Designing a nanobody against a PAS domain-containing sensor histidine kinase

The target was a PAS domain-containing sensor histidine kinase from Methylococcaceae, possibly a single domain of it. The site spanned strand, loop and helix, and mixed hydrophobic side chains with polar and charged ones. All structures and outcomes here were computed, and none was measured.

Target sequence: MKMESQEGIWVTDTDWVIFKVNQAFTHITGFSTAEALGQTPNLLRSERHDQGFYAALWHNVNTTGAWQGEIWNRRKNGEDYPAWTSITAVYGDDGAVIYYVGMQSDISQQKTAAAPIEQGLS

Starting nanobody (VHH) sequence: QVQLVETGGGSVQAGDSLTLSCAASERISSPNVTGWYRQVPGKEREPVAALINRSGVTNYADSVEGRFTISRDNAKNTMYLRMSSLKPEDTAVYYCAALRIISPGEPTEYWGQGTQVTVSS

The predicted pose of the binder on its target:
């Protein structure tokens, strides 16, 4: 059985430049490795969040080393999708950040499967 | 006004080599990422090669890997794309691009105007 819900992973240097992604990332986002490497995670930005949302997210990562939450991303084909996202700083031996790692689970299927019921129950 | 200038384009025969240059203005010296893109009329612009300054990582499109080499001369603030074993399908307008990152939410992209490469069979 193939891992259909494997987490998409990106890794950046301290300038937030993506230098590594996994295959799940390319499957989920529609961006190839060649398209993603050399970009920042803004590659996935949707219009569902304002500038303040992203500023607070990056501030938390820079100050506490982590952030978790739901982010509405945008695939290469323009489709917005919700992803449960974990972003963490990785520290070297001297305690300085050396990488940032982002992991995302595409939760669009969970959202579409949970259609609201507004009428009488059975 | 113009911050990236491509040179070195032209017409060549299949199997030939060609080197493109991208000179950057002093305003965008030491970009975080530099790269080459190409566009064939009627198609979307596609990535060709990228160089990540901090890590030194290079990345190539599958169609050019092993034939193209991206490099940089820091003293001249100039990036190069060395293209060998050229094929007719490499015919396109080639664009130089650079990325400056002040904060993770605010990358700035810079683009050149493009240089034509034509490869005859």
């Amino acid at each position: 059985m193939k891992m259909e819900s494997q987490e998409g992973i990106w890794v950046t240097d301290t300038d937030w430049v993506i230098f590594k992604v996994n295959q799940a990332f390319t499957h989920i986002t529609g961006f190839s490795t060649a398209e993603a490497l050399g970009q920042t995670p803004n590659l996935l930005r949707s219009e569902r969040h304002d500038q303040g949302f992203y500023a607070a997210l990056w501030h938390n990562v820079n100050t506490t080393g982590a952030w978790q939450g739901e982010i509405w991303n945008r695939r290469k084909n323009g489709e917005d999708y919700p992803a449960w996202t974990s972003i963490t700083a990785v520290y070297g031996d001297d305690g300085a950040v050396i990488y940032y790692v982002g992991m995302q689970s595409d939760i669009s299927q969970q959202k579409t499967a949970a259609a609201p019921i507004e009428q009488g129950l059975s | 006004q113009v911050q990236l200038v491509e040179t070195g384009g032209g017409s060549v025969q299949a199997g030939d080599s060609l080197t493109l240059s991208c000179a950057a203005s002093e305003r965008i010296s030491s970009p975080n990422v530099t790269g080459w893109y190409r566009q064939v009329p009627g198609k979307e612009r596609e990535p060709v090669a990228a160089l990540i300054n901090r890590s030194g990582v290079t990345n190539y499109a599958d169609s050019v890997e092993g034939r193209f080499t991206i490099s940089r001369d820091n003293a001249k603030n100039t990036m190069y794309l060395r293209m060998s074993s050229l094929k007719p399908e490499d015919t396109a307008v080639y664009y130089c691009a650079a990325l400056r990152i002040i904060s993770p939410g605010e990358p700035t992209e810079y683009w050149g105007q493009g240089t034509q490469v034509t490869v005859s069979s």

Numbering is sequential along each chain and follows no antibody scheme. In the starting model, the binder's CDR1 and CDR2 loops covered target D15, V17, F19 and G38, while CDR3 reached target W16, T40, N42, R45 and W58. The framework met target E35 and Q39. Each candidate was made from the best design so far.

The first candidate introduced V to M at position 33 and I to N at position 52, and the result was a large decline in predicted binding. Binder V33 and I52 had both rested against target V17 and G38, with I52 also reaching target F19. The candidate could not be placed reliably. A longer side chain or a polar one may have disrupted this hydrophobic cluster.

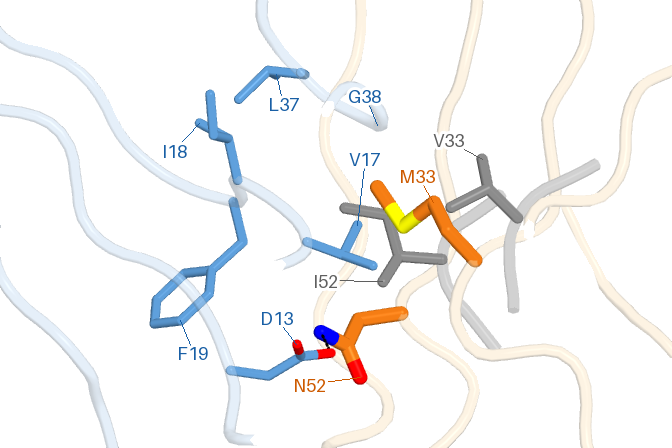
Binder mutations V to M at 33 and I to N at 52, with old side chains gray, new ones orange and target residues, including V17, F19 and G38, blue. The close-ups each come from a single predicted structure, whose polar contacts are dashed; the description keeps to bonds found in a majority of the models.

The outcome of I to G at position 52 with R to F at position 54 was a large loss of predicted binding. In CDR2, R54 had formed a salt bridge with target D15 and a hydrogen bond to target T14. No dependable complex emerged. Phenylalanine cannot reproduce arginine's polar bonds, and glycine offers no side chain for packing, so either mutation could have been responsible.

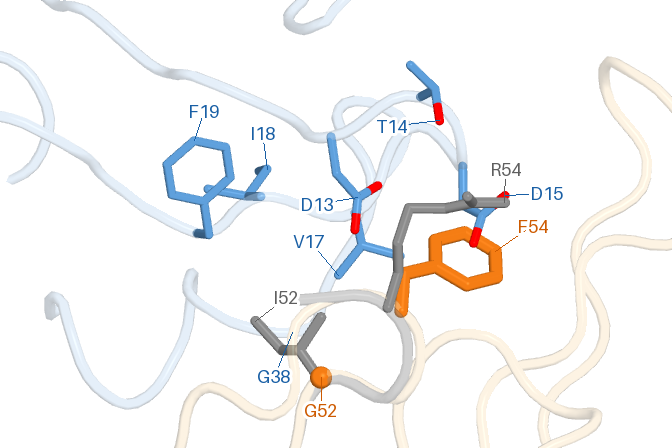
I to G at 52 and R to F at 54, overlaid on the earlier pose beside target T14, D15 and F19.

Predicted binding after N to R at position 53 and G to W at position 105 was stronger, and both mutations were carried forward. Binder position 53 made no lasting target contact before or after. In CDR3, the G105 backbone had hydrogen bonded to target N42 and R45. W105 kept the bond to R45 and laid its rings against Y54, A55 and W58 on a target helix. That added packing was a plausible source of the gain, although neither mutation was tested alone.

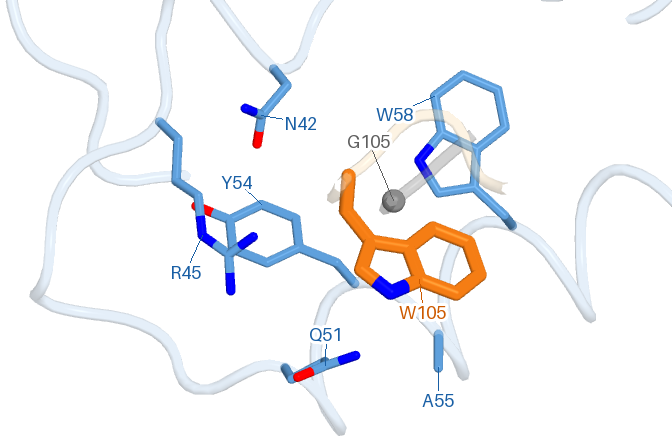
G to W at 105, with target R45, Y54, A55 and W58.

Following I to M at position 101 and P to S at position 107, the target was predicted to be bound far less well than by the best design so far. Both CDR3 residues had leaned on target T40, and P107 also on target N42. The candidate's placement was too uncertain to show what replaced those contacts.

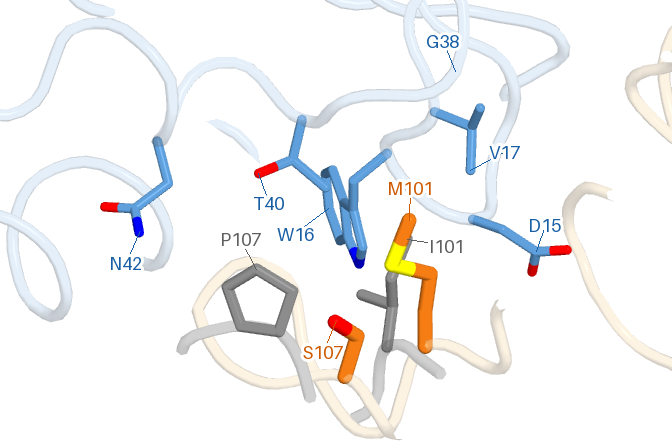
I to M at 101 and P to S at 107, near target T40 and N42.

Under P to L at position 107, the binder's modelled affinity moved downward. Leucine still met target T40 but no longer N42. Elsewhere, binder W105 gained packing against target R45, and binder R54 lost its packing against target D13. The bulkier side chain may have shifted how the nanobody sat.

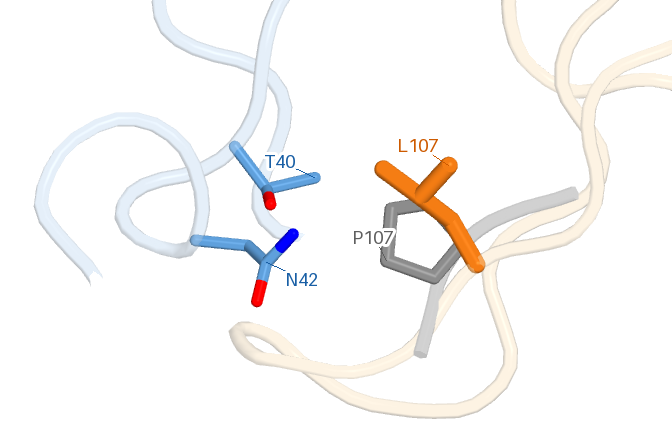
P to L at 107, beside target T40 and N42.

Introducing I to F at position 52 gave a steep decline in predicted binding, with no trustworthy bound arrangement. Phenylalanine is hydrophobic too, so that property alone was apparently insufficient. Its broad ring probably did not fit where isoleucine had nestled among target V17, F19 and G38.

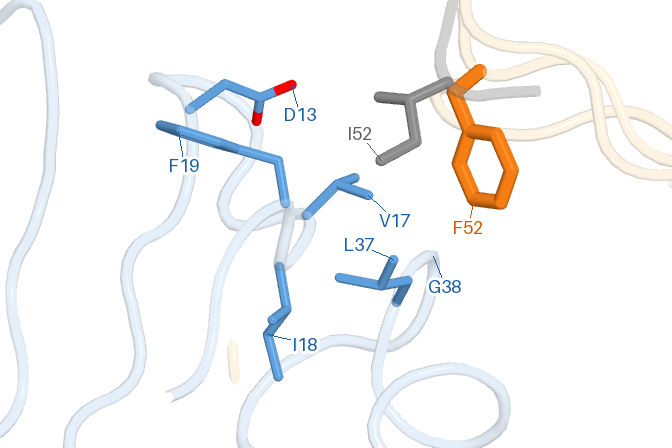
I to F at 52, with target V17, F19 and G38.

The outcome of I to Q at position 101 with W to Q at position 105 was a large loss of computed binding. Polar amides replaced the side chains that had covered target T40 and the helix bearing target Y54, A55 and W58. Reduced nonpolar packing was a reasonable explanation, but there was no reliable structure to confirm it.

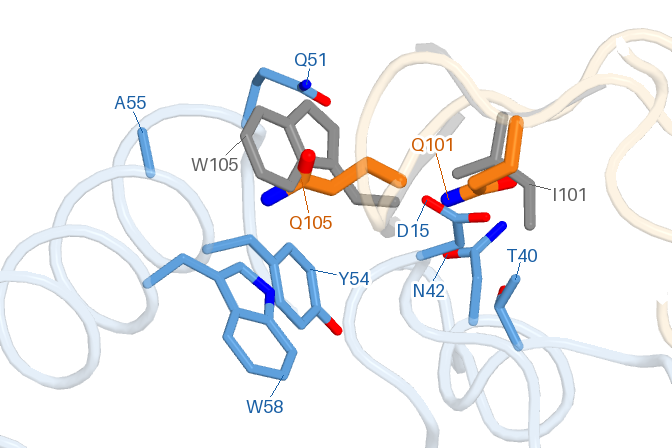
I to Q at 101 and W to Q at 105, with target T40, Y54 and W58.

Predicted binding after I to L at position 52 and P to L at position 104 was much weaker, and the binder's position was unresolved. Binder P104 had sat against target W16 and W58. Leucine there may have loosened CDR3, or its different branching at position 52 may have spoiled the fit to target V17 and F19.

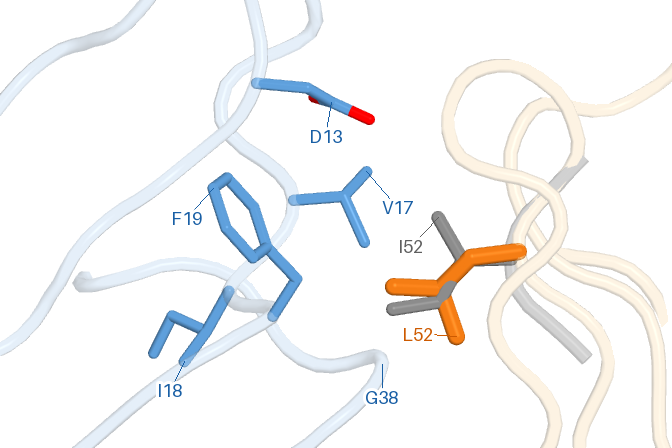
I to L at 52, beside target V17, F19 and G38.

Following L to P at position 99, the target was expected to be bound far more weakly than by the best design so far. Binder L99 had only grazed target G38 and Q39, so its contacts did not explain why no convincing complex formed. Proline may have distorted the backbone at the base of CDR3.

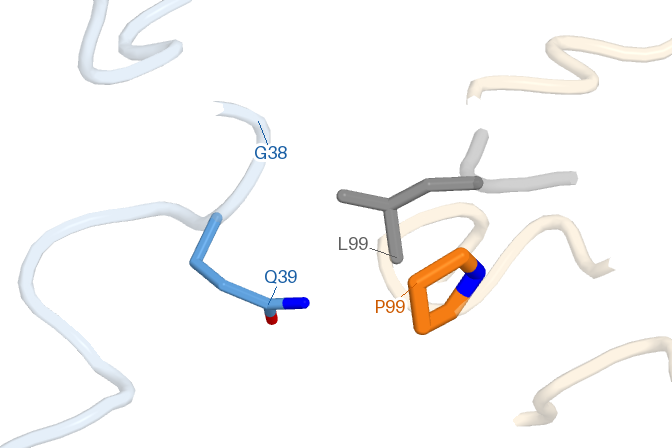
L to P at 99, overlaid on the earlier pose with target G38 and Q39.

Under L to H at position 99 and I to H at position 101, predicted affinity fell sharply, leaving no credible placement. The aliphatic side chains had faced the target loop from G38 to T40, which may have had little tolerance for polar rings.

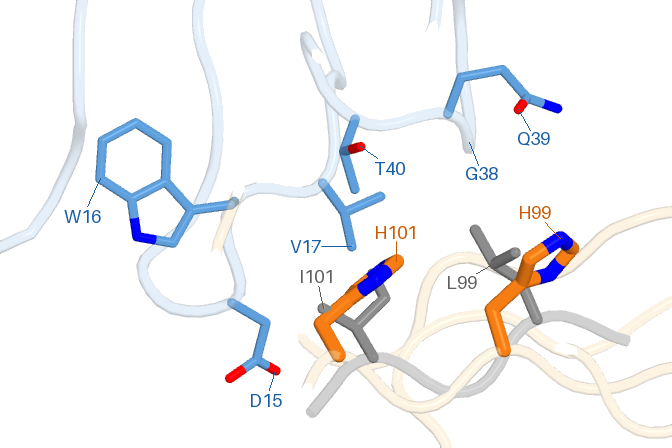
L to H at 99 and I to H at 101, with target G38, Q39 and T40.

Introducing P to S at position 107 alone gave no real shift in predicted binding, and the mutation was not kept. Serine made no persistent target contact. Binder I101 gained packing against target W16, while binder E106 lost a hydrogen bond to target Q51. The proline's contacts thus seemed dispensable, which cast suspicion on methionine at 101, or the combination, in the earlier pairing.

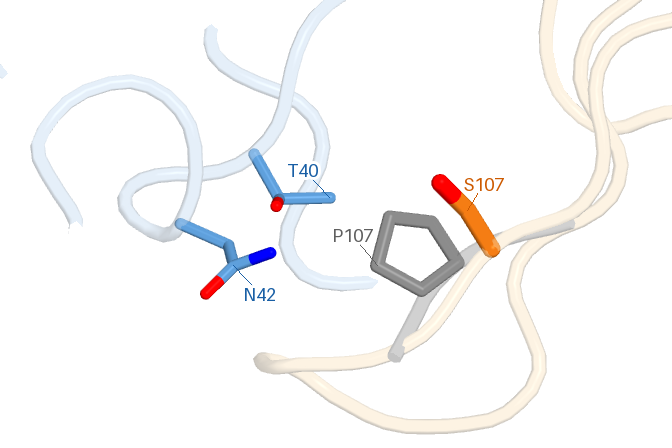
P to S at 107, beside target T40 and N42.

The outcome of P to S at position 104 with E to D at position 109 was a large loss of modelled binding, without a well-defined complex. Binder E109 had merely brushed target Q39, whereas P104 had lain against target W16 and W58. Small, polar serine probably suited those tryptophans poorly, though its effect was not isolated.

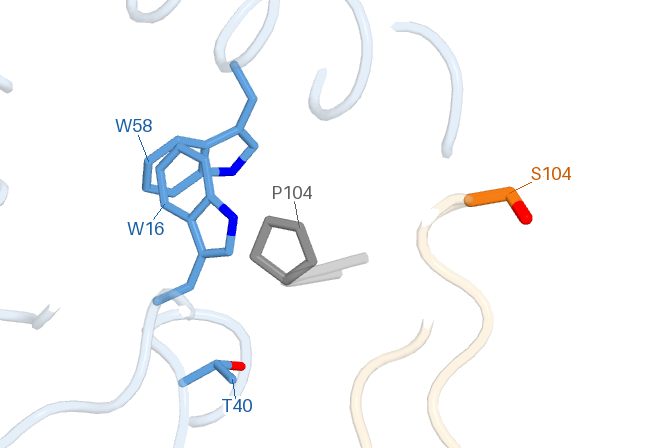
P to S at 104, overlaid on the earlier pose with target W16, T40 and W58.

Predicted binding after N to K at position 59 was far weaker. This CDR2 asparagine had been tucked against target L37. A long, charged lysine may have been hard to accommodate beside that leucine, but its contacts could not be established.

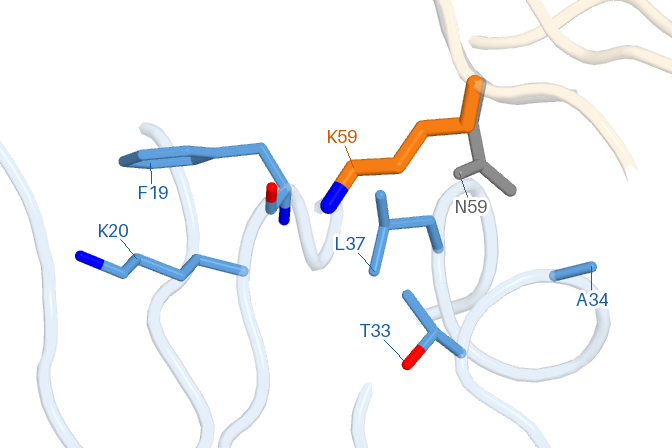
N to K at 59, overlaid on the earlier pose near target F19, K20 and L37.

Following P to Y at position 104, the target was predicted to be bound about as well as by the best design so far, which kept its proline. Tyrosine likewise met target W16 and W58, suggesting that another ring could serve against these aromatic residues.

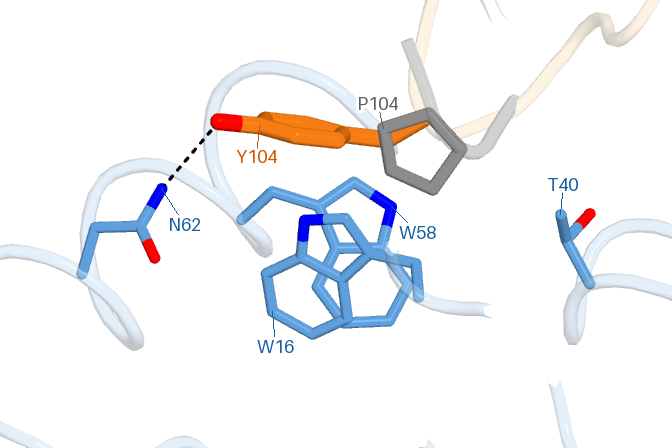
P to Y at 104, with target W16 and W58.

Under I to V at position 101, computed affinity moved upward, and the mutation was carried forward. Valine retained the contact with target T40, and binder N32 gained packing against target D15. Removing one carbon while keeping the branch near the backbone may have allowed a closer fit.

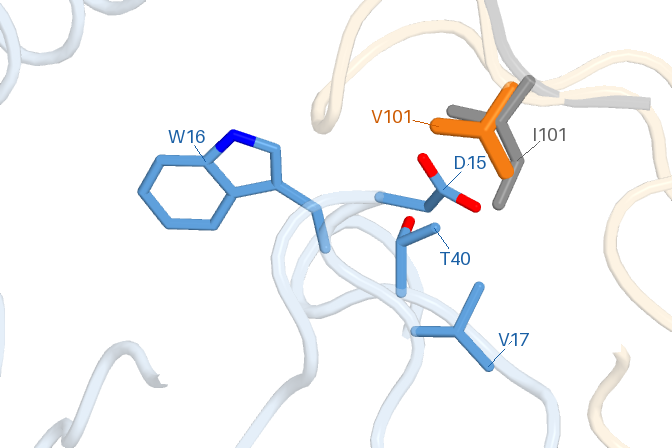
I to V at 101, with target D15, W16, V17 and T40.

Introducing V to I at position 57 and I to R at position 102 gave an improvement in predicted binding, and both were kept. Binder I57 rested on target F19, as valine had. Binder R102 lightly touched target W16, whereas I102 had made no stable contact, and binder N32 lost its recent packing against target D15. Fuller coverage of F19 or a more polar residue at the interface edge might have helped, but the contacts did not settle it.

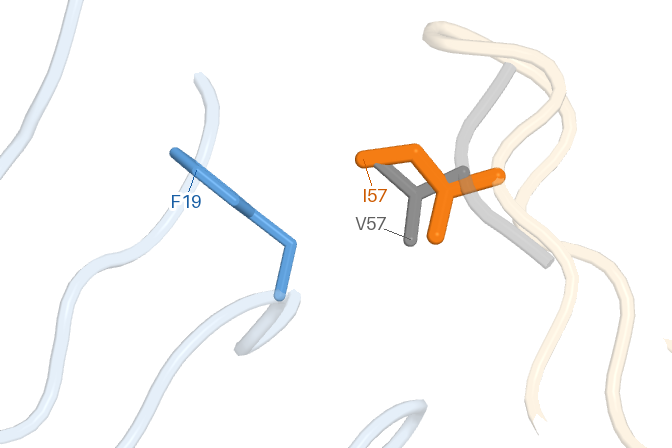
V to I at 57, beside target F19.

That candidate was the best overall, with far better predicted binding than the start. It carried N to R at position 53, V to I at position 57, I to V at position 101, I to R at position 102 and G to W at position 105.

Final sequence: QVQLVETGGGSVQAGDSLTLSCAASERISSPNVTGWYRQVPGKEREPVAALIRRSGITNYADSVEGRFTISRDNAKNTMYLRMSSLKPEDTAVYYCAALRVRSPWEPTEYWGQGTQVTVSS

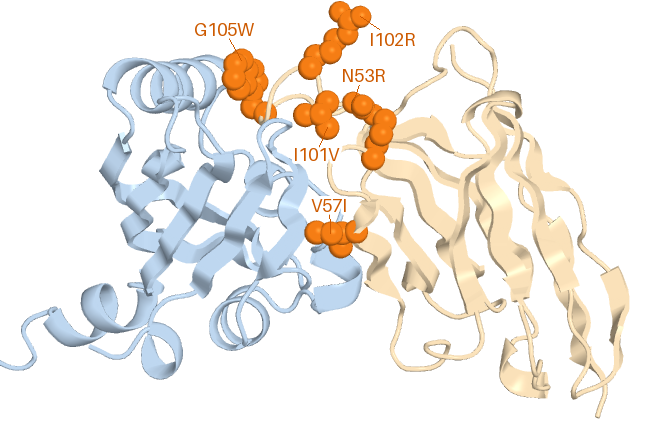
The final complex, with the target pale blue, the binder pale orange and side chains that differ from the start as orange spheres.

The predictions favored aliphatic side chains over target V17, F19 and G38, supplied by binder V33, I52 and I57. Around them, binder R54 and N32 made polar bonds to target D15, binder N59 met target L37, and framework Y37 and P47 supported the interface. In CDR3, they favored small, branched valine at 101 against target T40, proline or tyrosine at 104 against target W16 and W58, and tryptophan at 105 along the target helix, although that tryptophan arrived with a second mutation. Binder position 107 accepted proline or serine.

The predictions argued against phenylalanine at binder position 52, lysine at 59, proline at 99 and leucine at 107. Every candidate that replaced I52, or put a polar residue at 101, fared far worse, though most of those carried another mutation as well.